The starting design is a 71-residue minibinder that lays its first strand alongside a strand of its target, an acid phosphatase from a flowering plant (possibly a single domain of the enzyme).

Target sequence: MPYKESGSTSNLYYSFEVASTHVIMLGSYIDFDAHTQQYTWLQSDLGKIDRKRTPWVIALLHAPWYNTNEAHQGEGEDIRQAMEELLYQARVDLVFAGHVHAYERFTRIFDNKTDSCGPLYVTIGDGGNREGLTLKFKKPPSPLSLYQEPSFGHGRLRIVNETHAHWSWHRSNDTDTFVADGVLD

Starting binder: MARQVIIEIEVRRDENGELVIAALTLQVVNENGAVSRRLPADFPGSPEARAELERRIEEFRREVEELLRRR

Predicted structure:
Amino acid sequence: MPYKESGSTSNLYYSFEVASTHVIMLGSYIDFDAHTQQYTWLQSDLGKIDRKRTPWVIALLHAPWYNTNEAHQGEGEDIRQAMEELLYQARVDLVFAGHVHAYERFTRIFDNKTDSCGPLYVTIGDGGNREGLTLKFKKPPSPLSLYQEPSFGHGRLRIVNETHAHWSWHRSNDTDTFVADGVLD
Amino acid sequence: MARQVIIEIEVRRDENGELVIAALTLQVVNENGAVSRRLPADFPGSPEARAELERRIEEFRREVEELLRRR
């Protein structure tokens, strides 16, 4: 069980390692304030990452912390305020969210501002269930949000080496090689 | 850093709407061409399954190096 390996006592938040990447699953609906079990676990997990073994660190959420789609506004705000600094100080590379049925890619962010030391935030729209897309994004667009698209798709993180990776997002209806959105880094 | 396998992690939502790492695509590229192989996966999986994956990555690297050298 991956949660036991990571020192978690719950299958609702945990971490594991694969392909030179440390992957963190956060429990958006499990107590997360400072001094809770999830918060304390996350501090410990981040502190034991060996970036020589796993140079890349990503986190997966349910509800997005940053969101300009009109759907689901505010749902991730409390956990973001509790935990964002932990991810920032650990130099987490990317944070992925679902829940909102649209794709959105942000700048690197900390505390509602572009910050090159912060994670890159991405919401991945629904690719597998039968609910419809959430079509409307707030206007005017936030300067933190670089790309918005109400389409189904999936993402690929291409790990070139310990210091370079490329993100690409692919619509479900496009050919396998077509990149609808991407970041070279 | 000779003999690298480029690894591509596929992130999507599963049938329940949850974010998952659904596959790895392995690629070796040299001046003679590129070879790719997609490994569908049930992540996070067991520690033994992840260790086996690492062995499969190394096997792929050797296999492809031999193939591309012969072209």

Binder residues Ile7, Ile9 and Val11 form backbone hydrogen bonds with target Ile159, Leu157 and Gly155. The binder's second strand and a loop cover nearby hydrophobic surface, while its helix contributes a salt bridge from Arg50 to target Glu5. All structures and outcomes here come from computation, with nothing measured at the bench. Each candidate is made from, and compared with, the best design so far, called the baseline.

## Positions 14 and 15

Binder Asp14 ends the first strand and Glu15 follows in a loop, neither in steady contact with the target. What does D14I/E15D do?

Predicted affinity is essentially unchanged, and the baseline stays. Asp15 only grazes target Asn129 and Ile14 finds no partner, so the added hydrophobic surface probably goes unused.

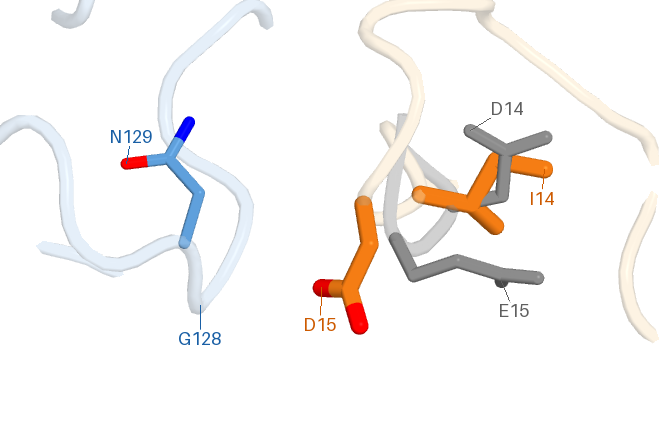
D14I/E15D near target Gly128 and Asn129, with old side chains gray, new ones orange and target residues blue. Each close-up shows one of several predicted models, with close polar atoms joined by dashes; the description keeps to bonds found in a majority of the models.

## Proline in the first strand

Binder Ile7 touches target Ala19 and pairs with the backbone of target Ile159, while Leu53, in the binder's helix, has no steady contact. How does I7P/L53T fare?

Predicted affinity increases, and both mutations enter the baseline. Pro7 keeps the old contacts and also rests against target Ile159. Proline cannot donate a backbone hydrogen bond but can still accept one, which may explain its fit, although the two mutations are not tested separately here.

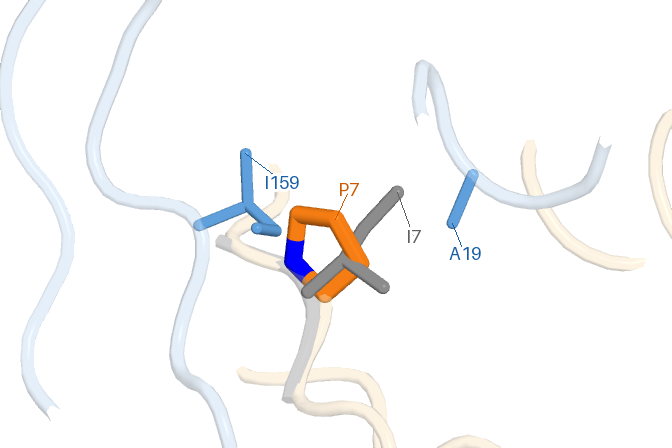
I7P beside target Ala19 and Ile159.

## Two shorter side chains

Binder Glu8 lies against target Arg156 and Arg158, and binder Leu19 against target Leu60, Phe96, Ala97 and Ile124. What happens when E8D/L19V shortens both?

Predicted affinity holds level, so neither mutation is kept. Asp8 forms a salt bridge with target Arg158 but leaves Arg156, and Val19 reaches only target Ala97. Gains and losses may cancel.

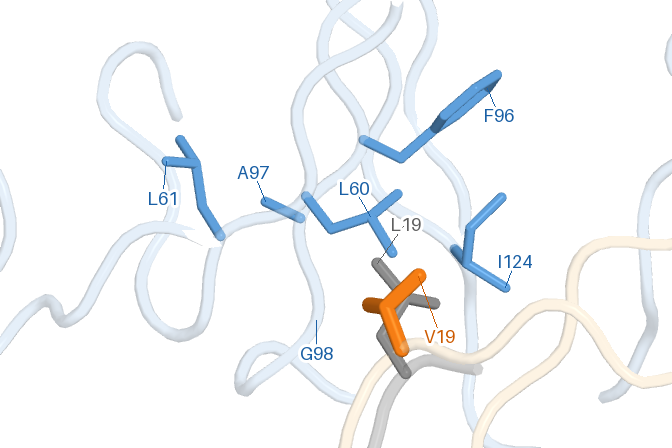
L19V among target Leu60, Phe96, Ala97 and Ile124.

## Around target Phe16

Binder Ile21 meets target Phe16 and Val23, and binder Pro44 meets target Pro2, Tyr14 and Phe16. I21M/P44V keeps both hydrophobic, but with what result?

Predicted affinity decreases sharply, and the candidate is dropped. It cannot be placed reliably on the target. Losing a branched strand residue and a rigid loop residue may disturb the shape covering this patch, though either mutation could be responsible.

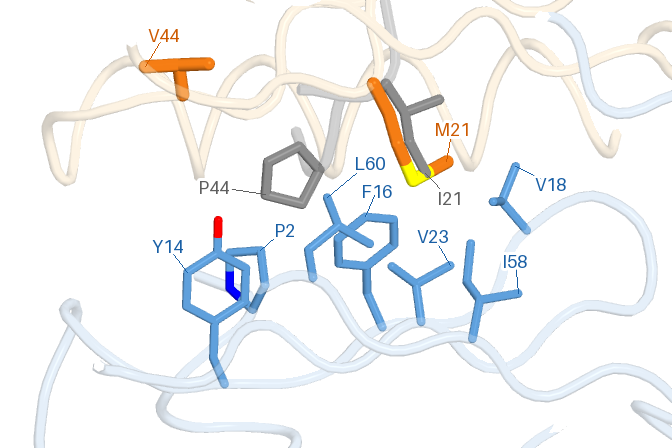
I21M/P44V with target Pro2, Tyr14, Phe16 and Val23.

## Tryptophan in a loop

Binder Glu15 still has no steady partner. What comes of giving it a large aromatic side chain with E15W?

There is no appreciable change in predicted affinity, and the baseline stands. Trp15 merely brushes target Gly128, suggesting that this position offers little to grip.

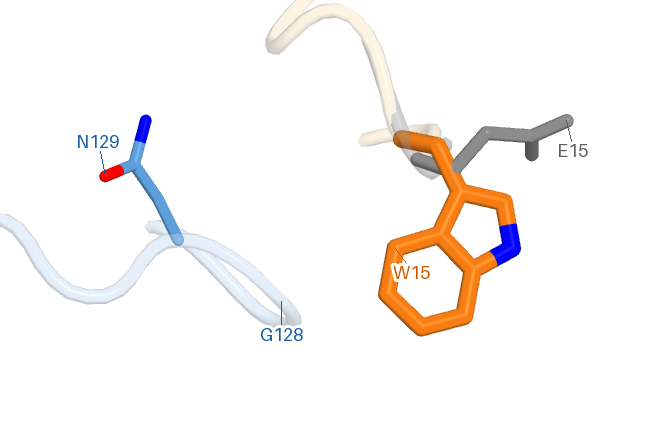
E15W near target Gly128 and Asn129.

## Positions 19 and 54

Binder Leu19 sits against target Leu60, Phe96, Ala97 and Ile124, while binder Glu54 just reaches target Ala19. Where does L19V/E54L lead?

It increases predicted affinity and becomes the baseline. Val19 retains those partners except Ile124, and Leu54 skims target Glu17. The contacts do not explain the gain, and since L19V brought none alongside E8D, valine cannot take sole credit.

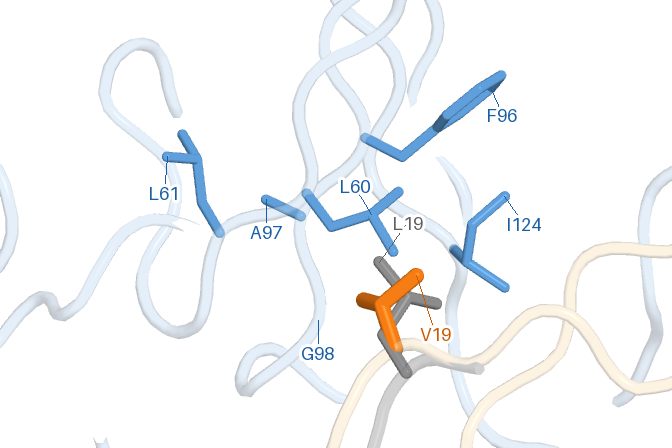
L19V facing target Leu60, Phe96, Ala97 and Ile124.

## Bulk and charge on the strands

Binder Glu8 adjoins target Arg156 and Arg158, and binder Leu24 leans on target Val18. How does the interface respond to E8W/L24K?

A large decrease in predicted affinity follows, leaving the baseline in place. No dependable binding arrangement emerges. Plausibly, tryptophan sacrifices a favorable charge near the arginines, lysine puts an unwelcome one against hydrophobic surface, or both.

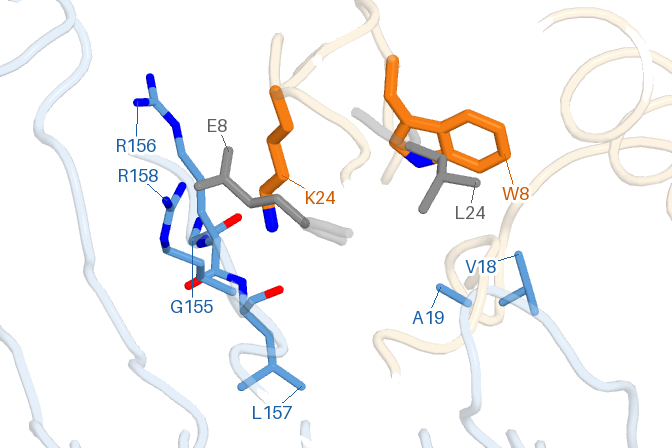
E8W/L24K laid onto the earlier design's pose, with target Val18, Arg156 and Arg158.

## Positions 10 and 43

Binder Glu10 contacts target His154, and binder Phe43 contacts target Phe16. What follows when E10R/F43Y reverses a charge and adds a hydroxyl?

Predicted affinity decreases steeply, and both mutations are discarded. Arg10 lies against the likewise positive target Arg156, and binder Val11 loses target Trp167. Tyr43 touches target Tyr14 as well as Phe16. Charge repulsion is a likely cause, though the tyrosine cannot be cleared.

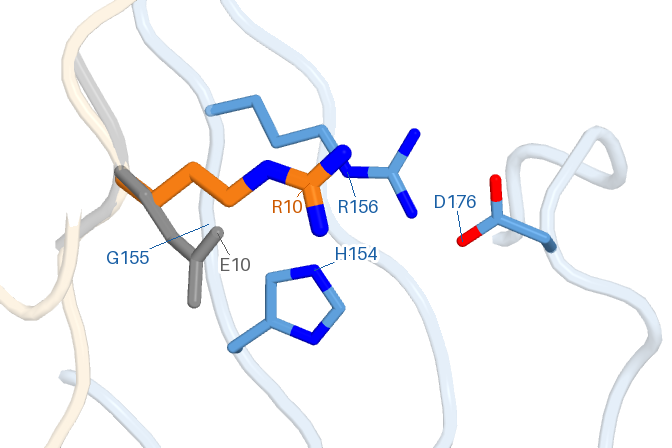
E10R near target His154, Arg156 and Asp176.

## Neighbors on the first strand

Binder Pro7 engages target Ala19 and Ile159, and binder Glu8 engages target Arg156 and Arg158. What should we expect from P7S/E8L?

This pair greatly decreases predicted affinity and is set aside. The binder sits differently, with Ser7 bonding to the backbone of target Leu157 and Leu8 touching target His154. Proline, glutamate or both may help keep the strands in register.

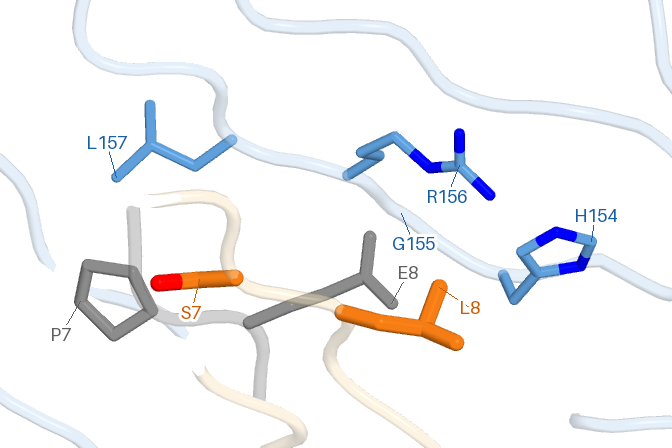
P7S/E8L with target His154 through Leu157, the old binder laid onto the new pose.

## An isomer at position 9

Binder Ile9 touches target Ala19 and Thr21 and pairs with the backbone of target Leu157. Does moving its side-chain branch with I9L matter?

Predicted affinity stays about the same, so Ile9 remains. Leu9 preserves the backbone bond and contacts target Thr21, Leu157 and Ile159. The site apparently accepts either hydrophobic shape.

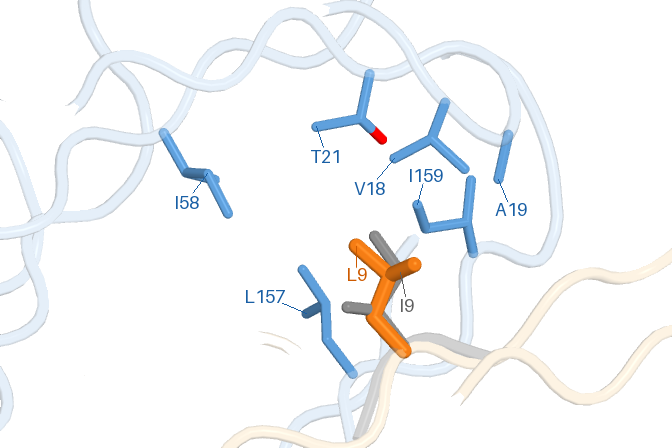
I9L among target Ala19, Thr21, Leu157 and Ile159.

## Positions 12 and 19

Binder Arg12 rests on target His154, and binder Val19 on target Leu60, Phe96 and Ala97. What is the effect of R12Y/V19L?

Predicted affinity decreases heavily, and the baseline is retained. The binder's placement becomes uncertain, so no new contacts can be read. Because earlier baselines accommodate Leu19, suspicion falls more on Tyr12, without proof.

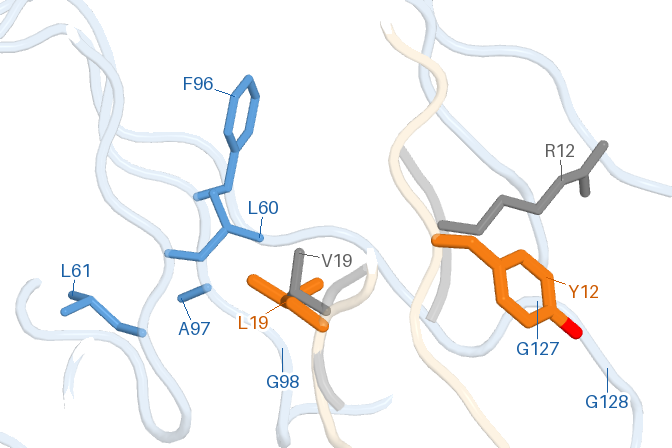
R12Y/V19L with target Leu60, Phe96, Ala97 and Gly127.

## Along the helix

Binder Leu54 makes only glancing contact with target Glu17, and binder Arg61 has no steady partner. Does L54R/R61M make a difference?

Predicted affinity increases, and both mutations are carried forward. Neither new residue steadily touches the target, but binder Phe43 gains contact with target Val18, and binder Pro44 with target Phe16. The helix may be influencing how the loop settles.

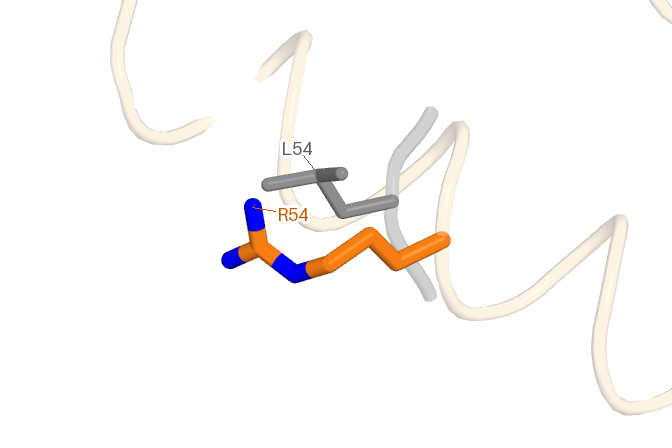
L54R, with the old binder laid onto the new pose and no target residue close enough to draw.

## Revisiting position 53

Binder Thr53, which arrived with Pro7, makes no lasting target contact. What if T53L restores the original leucine?

The reversal increases predicted affinity and joins the baseline. Leu53 also stays off the interface, yet binder Ile9 gains target Val18 and binder Arg13 gains target His99. Leucine suits helices better than threonine, so it may steady the fold. In hindsight, Pro7 probably drove the gain from I7P/L53T.

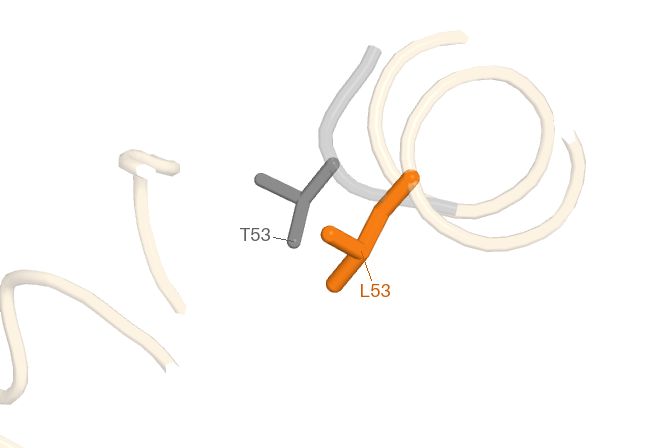
T53L, with no target residue near enough to show.

## The loop before the helix

Binder Gly45 lightly touches target Pro2, while binder Ser46 has no steady contact. How does G45S/S46T compare?

Predicted affinity decreases, so neither mutation is adopted. Neither new side chain holds onto the target, and binder Pro44 and Ile9 lose side-chain contact with target Pro2 and Leu157, respectively. The loop may need glycine's backbone freedom.

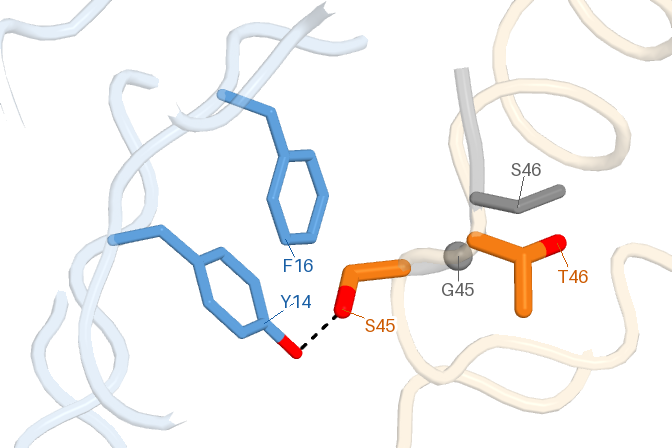
G45S/S46T near target Tyr14 and Phe16, the old binder laid onto the new pose.

## Positions 45 and 64

G45S/V64L again replaces the binder glycine that grazes target Pro2, now together with Val64, a binder helix residue off the interface. Does the different pairing change the answer?

Again predicted affinity decreases, and the baseline holds. Ser45 reaches target Asn11 and Tyr14, but binder Ile9 trades target Val18 and Leu157 for Thr21. The shared G45S is the likeliest cause of both decreases, although it is never tested alone.

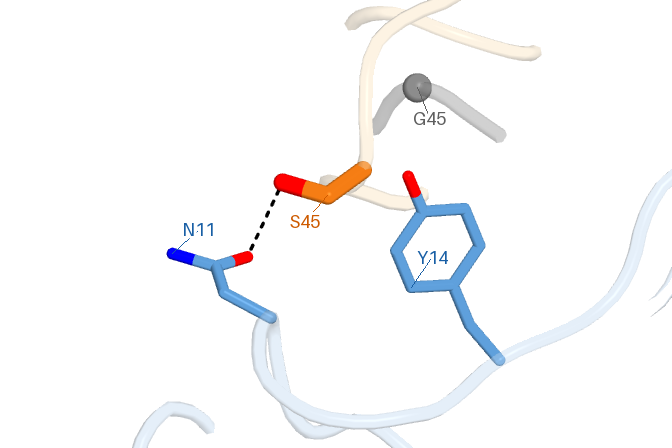
G45S near target Asn11 and Tyr14, the old binder laid onto the new pose.

## What this target wants

The best design is the baseline reached with T53L. It carries I7P/L19V/E54R/R61M relative to the start, with a large increase in predicted affinity and a confidently modelled interface.

Final binder: MARQVIPEIEVRRDENGEVVIAALTLQVVNENGAVSRRLPADFPGSPEARAELRRRIEEFMREVEELLRRR

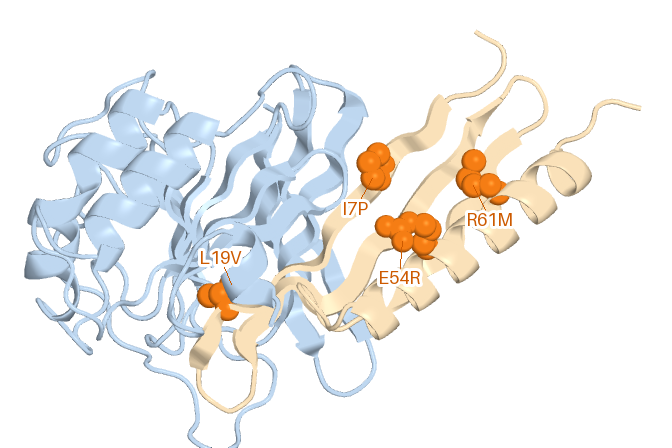
The whole final complex, with the target pale blue, the binder pale orange and side chains that differ from the start as orange spheres.

The predictions favor a binder strand paired with target Gly155, Leu157 and Ile159, presenting hydrophobic side chains at alternate positions: proline at 7, isoleucine or leucine at 9, and valine at 11. Binder Glu8 offers a complementary charge to target Arg156 and Arg158, while binder Glu10 and Arg12 meet target His154. Binder Arg13, never varied, hydrogen bonds to target Val100, His101 and Ile124.

They also favor hydrophobic cover, with binder Val19 over target Leu60, Phe96 and Ala97, and binder Ile21, Phe43 and Pro44 around target Phe16. The binder's Gly45 and Leu53 appear to help indirectly, whereas the mutations tried at 14 and 15 offer little.

The cautions rest on paired mutations, so they are less certain. The predictions argue against bulky hydrophobic residues at binder position 8, positive charge at 10 or 24, tyrosine at 12, and replacing Ile21, Pro44 or Gly45.